# Nanobody swaps against 5-hydroxyisourate hydrolase

This site on 5-hydroxyisourate hydrolase from Actinomycetota posed a problem of mixed chemistry. Its strands and loops set leucines, a proline and a tyrosine among histidines, an arginine and several serines and threonines, so a binder had to cover nonpolar surface without leaving polar groups buried and unpaired. Every structure and every effect on binding described here came from computation, and none was measured.

Target sequence: MSKLSTHILNTSNGLPAAGVKVTYRANGVIVASALTNSDGRVENLLNGAALTTGKHTLTFEVSGYFAAQEQESFFSDINVDFLVNDLNRNYHVPLLLSPFSFTTYRGS

Starting nanobody: QLQLVESGGGLVQAGGSMRLSCAASGSIDSDWMGWHRQAPGKQRELVAAIVGSGTIYDDSVKGRFTISRDNTKNTVYLQMNSLKVEDTAVYYCARLMPSKDERFYWGQGTQVTVSS

Structure prediction before any mutation:
């Protein structure tokens, strides 16, 4: 079974970003929501569902995370849309997160 | 063993310039590379970062500092111009290797002291 995972690292303080809510949508339909664990990870967002082709979205709810740190931030939610064309691989979509900037990419 | 070696720190008068270097083991082509600083009594904070062609700067240094890299030398630079006393800190090189283990690697730090 394919996996869809994420990993959030706080680049401002150099630590994993734990407790960030991540919502996964496949072609606009919510498949799962989860909080990042103590290592800043959600290991599998497919939640037993088969991977499908098309448009996929991760939504990272980062405002509460930064508010709990008493940190001003620019973002409320960060939405990352990506395409899935190969159903025979895992997908990993990390987020390198700071209060006023982020980086994402297709990870390993 | 991954290694980051900073150099170029020291004492400089306000208004002056300084260039920090960070030599990395292995290729940095696909890595997130950054500079953080820690002033006395403060937490470590991001100053600048580079990943791919993108750069990130803290507002307090934007327009004064420039991060760059030389992938053939596996080295990241921080050019610091128009230095202020408030820039006084230990500067740390940081590396994230997305293709390996997605954790921060840190150098030992180099002191930058800006005198008035």
């Amino acid at each position: 079974m394919s996996k869809l995972s994420t990993h959030i690292l706080n680049t401002s303080n150099g630590l994993p970003a734990a407790g960030v809510k991540v919502t996964y949508r496949a072609n606009g339909v919510i498949v799962a929501s989860a909080l990042t664990n103590s290592d800043g990870r959600v290991e599998n967002l497919l939640n037993g569902a088969a991977l499908t082709t098309g448009k996929h979205t991760l939504t990272f709810e980062v405002s509460g995370y930064f508010a709990a740190q008493e940190q001003e931030s620019f973002f409320s939610d960060i939405n990352v849309d990506f395409l899935v064309n190969d159903l025979n691989r895992n997908y990993h979509v990390p987020l390198l997160l700071s209060p006023f900037s982020f980086t994402t990419y297709r990870g390993s | 063993q991954l290694q980051l070696v900073e150099s170029g720190g020291g004492l400089v008068q306000a208004g002056g310039s300084m260039r920090l270097s960070c030599a990395a083991s292995g290729s940095i082509d696909s890595d997130w590379m950054g500079w953080h600083r820690q002033a006395p009594g403060k937490q470590r904070e991001l100053v600048a970062a580079i990943v791919g062609s993108g750069t990130i700067y803290d507002d307090s240094v934007k327009g004064r500092f420039t991060i760059s890299r030389d992938n053939t030398k596996n080295t990241v630079y921080l050019q610091m111009n128009s230095l202020k006393v408030e820039d006084t800190a230990v500067y740390y090189c940081a590396r994230l290797m997305p293709s390996k283990d997605e954790r921060f690697y840190w150098g030992q730090g180099t002191q930058v002291t800006v005198s008035s």

Numbering ran sequentially along each chain, without an antibody scheme. In the starting model, the nanobody's CDR3 met the target through Leu96, Pro98, Glu102 and Phe104. CDR1 added Trp32, CDR2 added Val51 and Ile56, and the framework added His36 and Trp106. Each design was built on and compared with the parent, meaning the best design up to that point.

## W32F

W32F left predicted binding essentially unchanged, and the parent was kept. In CDR1, Trp32 had rested against target Thr11 and Leu96, whereas phenylalanine reached only Thr11. Binder Phe104 also lost its contact with target Leu9. A smaller aromatic ring apparently sufficed, even with those contacts gone.

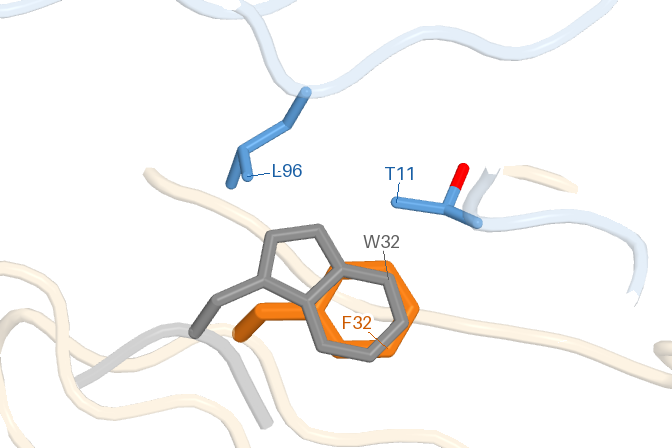
W32F beside target Thr11 and Leu96, with the old side chain in gray, the new one in orange and target residues in blue. In every panel, a dashed line is a polar contact in that particular model; the text follows the consensus of the predictions, so the two can differ.

## W32Q

Predicted binding was greatly reduced by W32Q. The indole that had covered target Thr11 and Leu96 became a flexible polar amide, and the nanobody could no longer be placed reliably. Since phenylalanine had been tolerated, the likely loss was a broad nonpolar face.

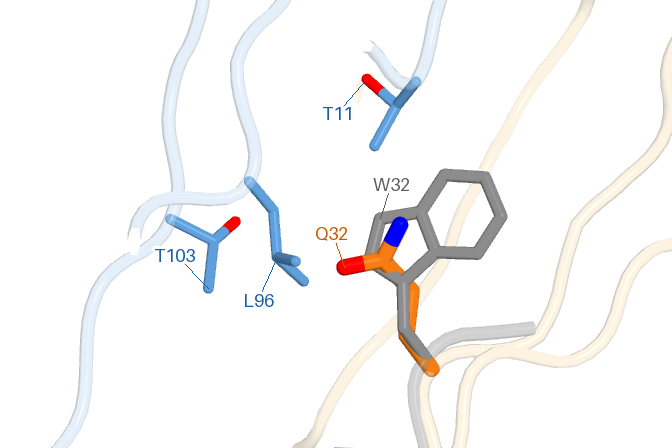
W32Q laid onto the parent's pose, with target Thr11, Leu96 and Thr103.

## F104I

F104I was predicted to impair binding. In the parent, Phe104 of CDR3 lay across target Leu9, Asn10, Thr11 and Gly14, while the isoleucine design gave no dependable complex. Hydrophobicity alone seemed insufficient, perhaps because a branched side chain cannot lie against this stretch as a flat ring can.

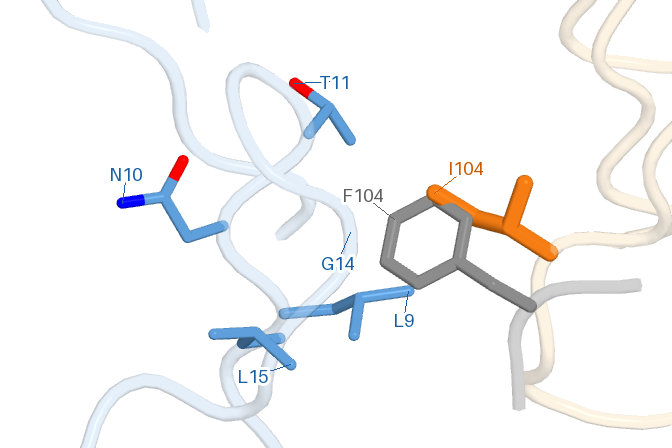
F104I with target Leu9, Asn10, Thr11, Gly14 and Leu15.

## E102K

The modelled interaction became much weaker with E102K. Glu102 in CDR3 had hydrogen-bonded to target His7 and His92 while leaning on His7 and Pro94. With lysine, no trustworthy binding mode emerged. Lysine reverses the charge and cannot accept hydrogen bonds through its ammonium group, which probably made it a poor partner for the histidines.

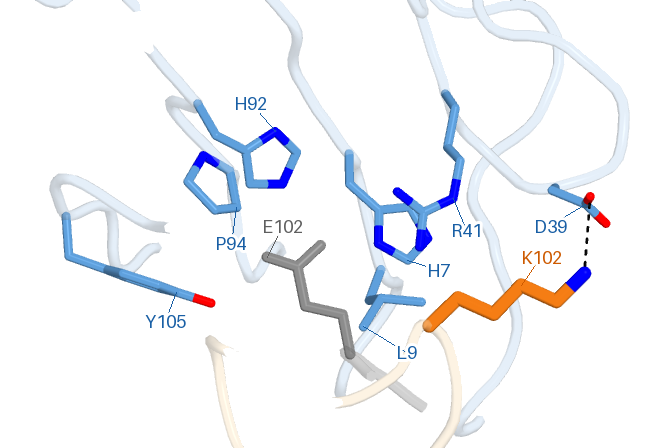
E102K among target His7, Arg41, His92 and Pro94.

## W32T

W32T was predicted to be strongly deleterious. The model did not settle on a bound arrangement, so the threonine's contacts could not be read. Its short, polar side chain presumably could not replace the surface that tryptophan had offered target Thr11 and Leu96.

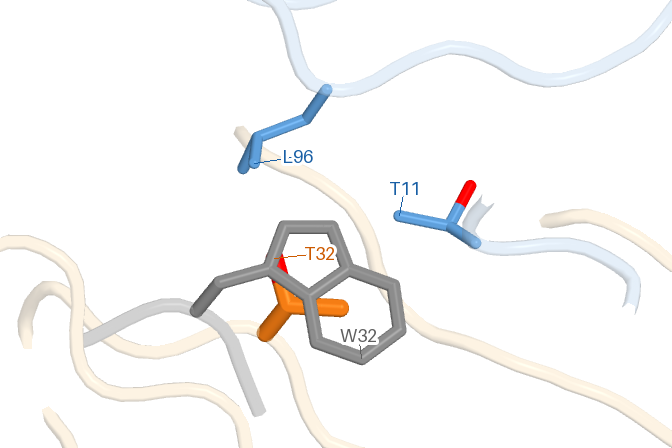
W32T next to target Thr11 and Leu96.

## E102H

With E102H, predicted binding fell sharply. The carboxylate that had linked target His7 and His92 became an imidazole, and the nanobody's placement became uncertain. Histidine can form hydrogen bonds too, so the result suggested that glutamate's charge or geometry also mattered.

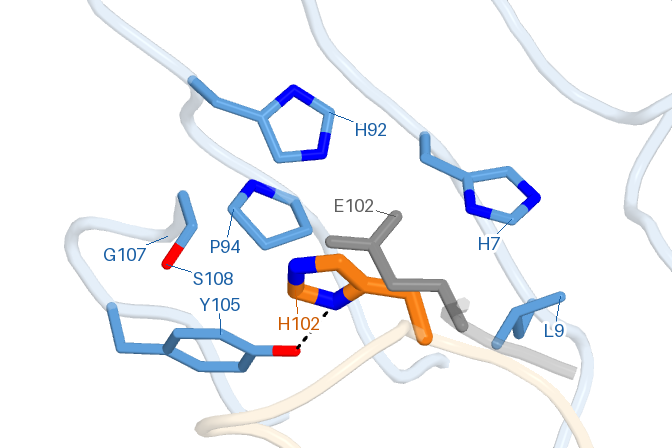
E102H with target His7, His92, Pro94 and Tyr105.

## F104S

F104S weakened the modelled interaction severely. Serine left only a small polar group where the ring had spanned target Leu9, Asn10, Thr11 and Gly14, and no credible complex resulted. The penalty exceeded that of isoleucine, consistent with nonpolar bulk doing part of the ring's work.

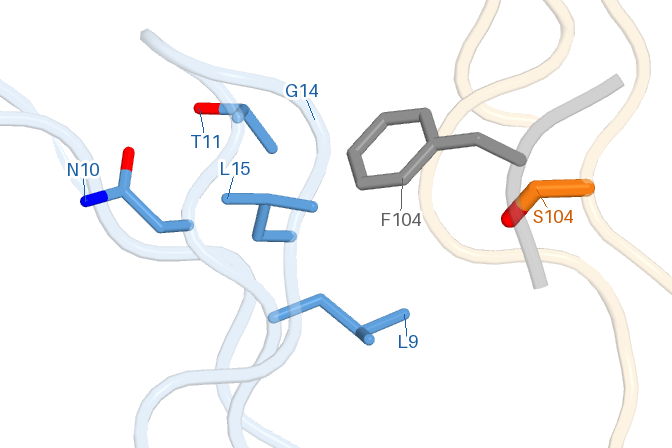
F104S superimposed on the parent's pose, with target Leu9, Asn10, Thr11, Gly14 and Leu15.

## P98L

P98L greatly improved predicted binding, and this design became the parent. Pro98 in CDR3 had contacted target Tyr105, and leucine kept that contact while extending to target Leu96. Binder Glu102 gained a hydrogen bond to Tyr105 and stopped packing against target His7, though it still bonded to it. The longer side chain probably filled nonpolar space between the two target residues, and removing proline's backbone constraint may have let the loop adjust.

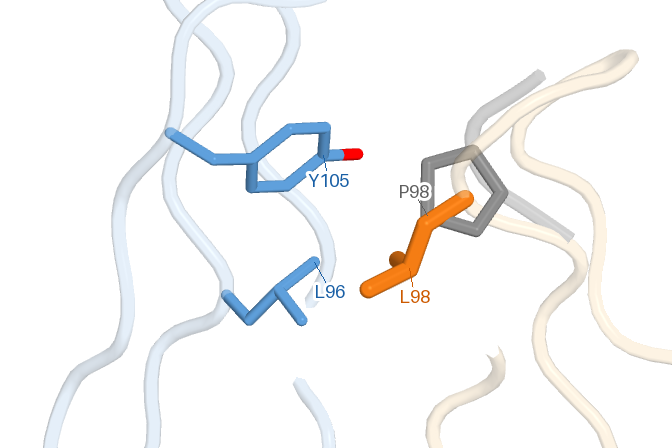
P98L beside target Leu96 and Tyr105.

## W32L + I56W

Together, W32L + I56W were predicted to impair binding severely. Binder Leu32 lost target Thr11 and only grazed target Leu96. In CDR2, Ile56 had sat against target Ser101, but the bulkier tryptophan found no consistent partner. Both positions gave up contacts, so the loss could not be assigned to either swap.

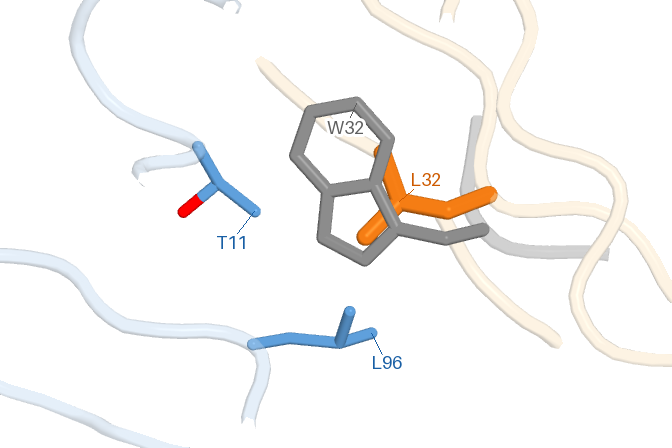
The W32L swap with target Thr11 and Leu96.

## E102Q + F104L

The pair E102Q + F104L reduced predicted binding by a wide margin. In the parent, Glu102 bonded to target His7, His92 and Tyr105, and Phe104 covered target Leu9, Thr11 and Gly14. Removing both the charge and the ring from CDR3 left no reliable model of the complex, and the two effects could not be separated.

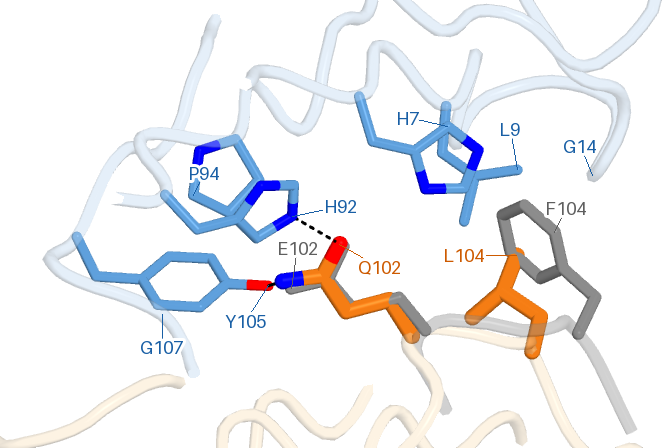
E102Q + F104L with target His7, Leu9, Gly14, His92 and Tyr105.

## E102D

E102D made the modelled interaction far weaker. Aspartate still bonded to target His7 and His92, and it added a backbone hydrogen bond and packing with His7, plus a salt bridge to target Arg41. However, it lost target Tyr105 and Pro94, and binder Leu98 came away from target Leu96. Being one methylene shorter, it may have drawn the loop out of position to reach the histidines. The new contacts did not compensate.

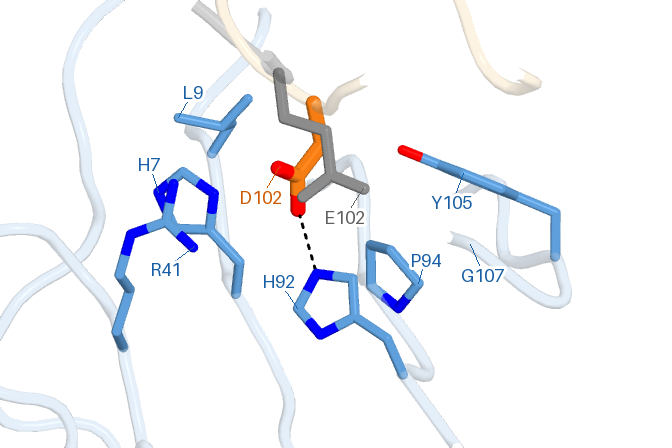
E102D among target His7, Arg41, His92, Pro94 and Tyr105.

## S99N + F104Y

S99N + F104Y was predicted to be deleterious. In CDR3, Ser99 had only brushed target Ser108, and asparagine formed a hydrogen bond to it. Binder Tyr104 kept target Thr11 and Gly14 but lost Leu9. The added hydroxyl may have shifted the ring, although neither swap was tested alone.

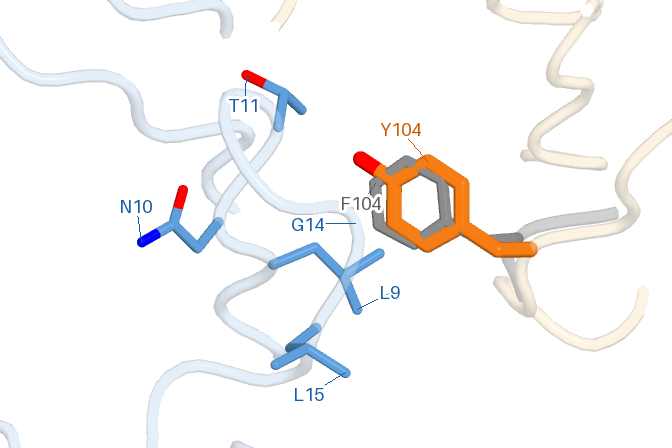
The F104Y swap with target Leu9, Asn10, Thr11, Gly14 and Leu15.

## L98A + D101Q

Predicted binding dropped steeply with L98A + D101Q, both in CDR3. Leu98 had bridged target Leu96 and Tyr105, whereas Asp101 had made only glancing contact with target Arg41. The new design could not be positioned with confidence. Lost leucine packing was a plausible cause, but removal of the aspartate's charge could also have contributed.

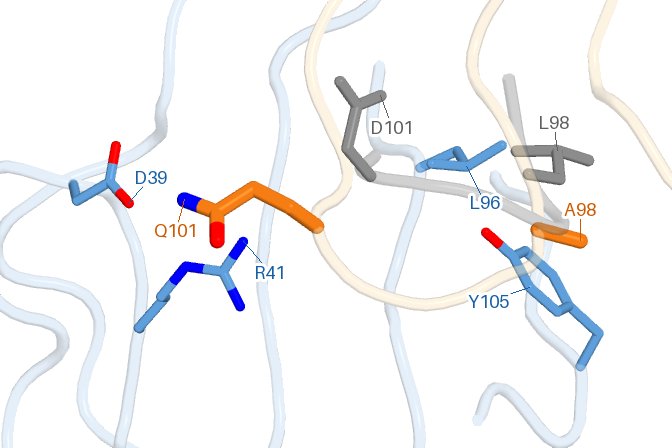
L98A + D101Q with target Asp39, Arg41, Leu96 and Tyr105.

## I56E + S99R

I56E + S99R was predicted to be beneficial, and both swaps joined P98L in the parent. Glu56 in CDR2 preserved isoleucine's contact with target Ser101 and added a hydrogen bond to target Ser98. Binder Arg99, like the serine before it, scarcely reached target Ser108, while binder Phe104 gained target Leu15. A carboxylate suits a serine-lined surface, making the new bond an attractive explanation, but neither swap's share was isolated.

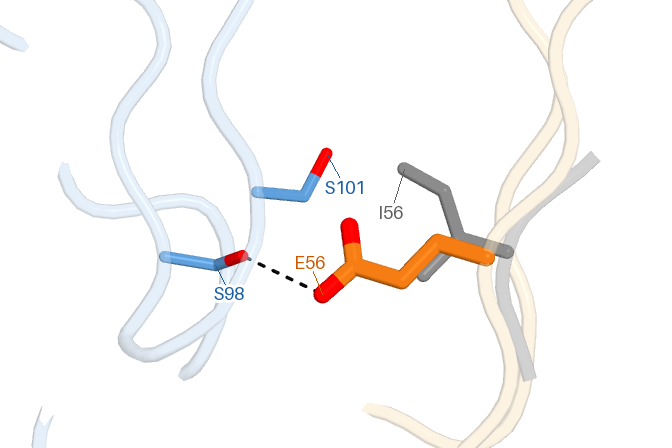
The I56E swap beside target Ser98 and Ser101.

## E102Q

On its own, E102Q reduced predicted binding. Glutamine retained the hydrogen bonds to target His7 and His92 and the contact with Pro94, but lost the bond to target Tyr105. The penalty was milder than aspartate's had been on the previous parent, suggesting that reach mattered greatly and that the carboxylate added a further benefit.

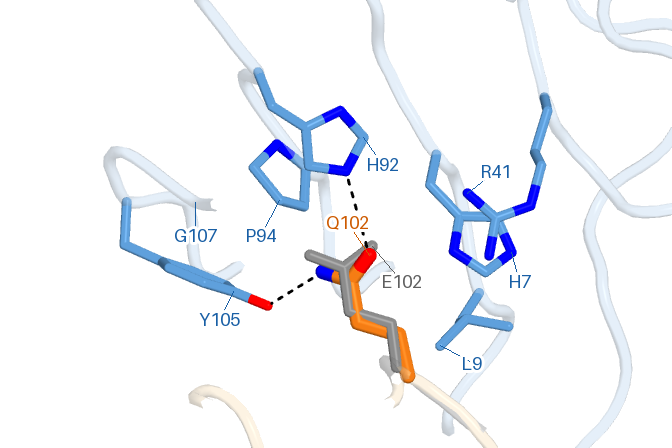
E102Q with target His7, His92, Pro94 and Tyr105.

## W32R + E102R

W32R + E102R left the modelled interaction much weaker. Binder Arg32 contacted target Thr11 but not target Leu96. Binder Arg102 still bonded to both target histidines, yet it lost Tyr105 and brought a positive charge close to target Arg41. Binder Phe104 also lost target Leu9 and Leu15. Repulsion and poorer packing probably both contributed, in unknown proportions.

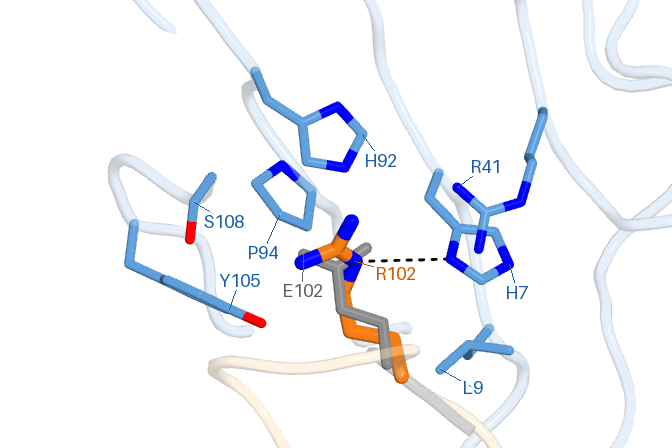
The E102R swap among target His7, Arg41, His92, Pro94 and Tyr105.

## I56E + P98L + S99R

The best design overall carried I56E + P98L + S99R. Its predicted binding was far stronger than that of the starting nanobody, and its interface was modelled with confidence.

Final nanobody: QLQLVESGGGLVQAGGSMRLSCAASGSIDSDWMGWHRQAPGKQRELVAAIVGSGTEYDDSVKGRFTISRDNTKNTVYLQMNSLKVEDTAVYYCARLMLRKDERFYWGQGTQVTVSS

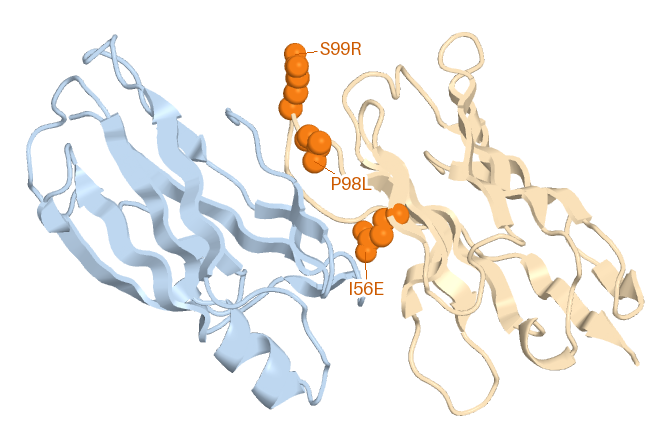
The whole final complex, with the target in pale blue, the nanobody in pale orange and the side chains changed by I56E + P98L + S99R as orange spheres.

## What the predictions favored

The predictions favored a precisely placed carboxylate supported by nonpolar packing. Binder position 102 did best with glutamate, which reached target His7, His92 and Tyr105 together. Position 104 did best with phenylalanine over target Leu9, Thr11, Gly14 and Leu15, and position 98 with leucine against target Leu96 and Tyr105. Position 32 called for an aromatic ring, either tryptophan or phenylalanine. Binder Glu56 and Arg99 were favored as a pair, with Glu56 bonding to target Ser98.

The swaps to avoid, according to the models, were small or polar residues in place of the rings at 32 and 104, isoleucine at 104, and a shorter, neutral or positive side chain at 102. Leucine or arginine at 32, tryptophan at 56, alanine at 98 and leucine or tyrosine at 104 appeared only in double swaps that lowered predicted binding, so the case against each was less certain. An extra hydrogen bond or salt bridge did not improve predicted binding in the designs that also lost packing on target Leu9 or Leu96.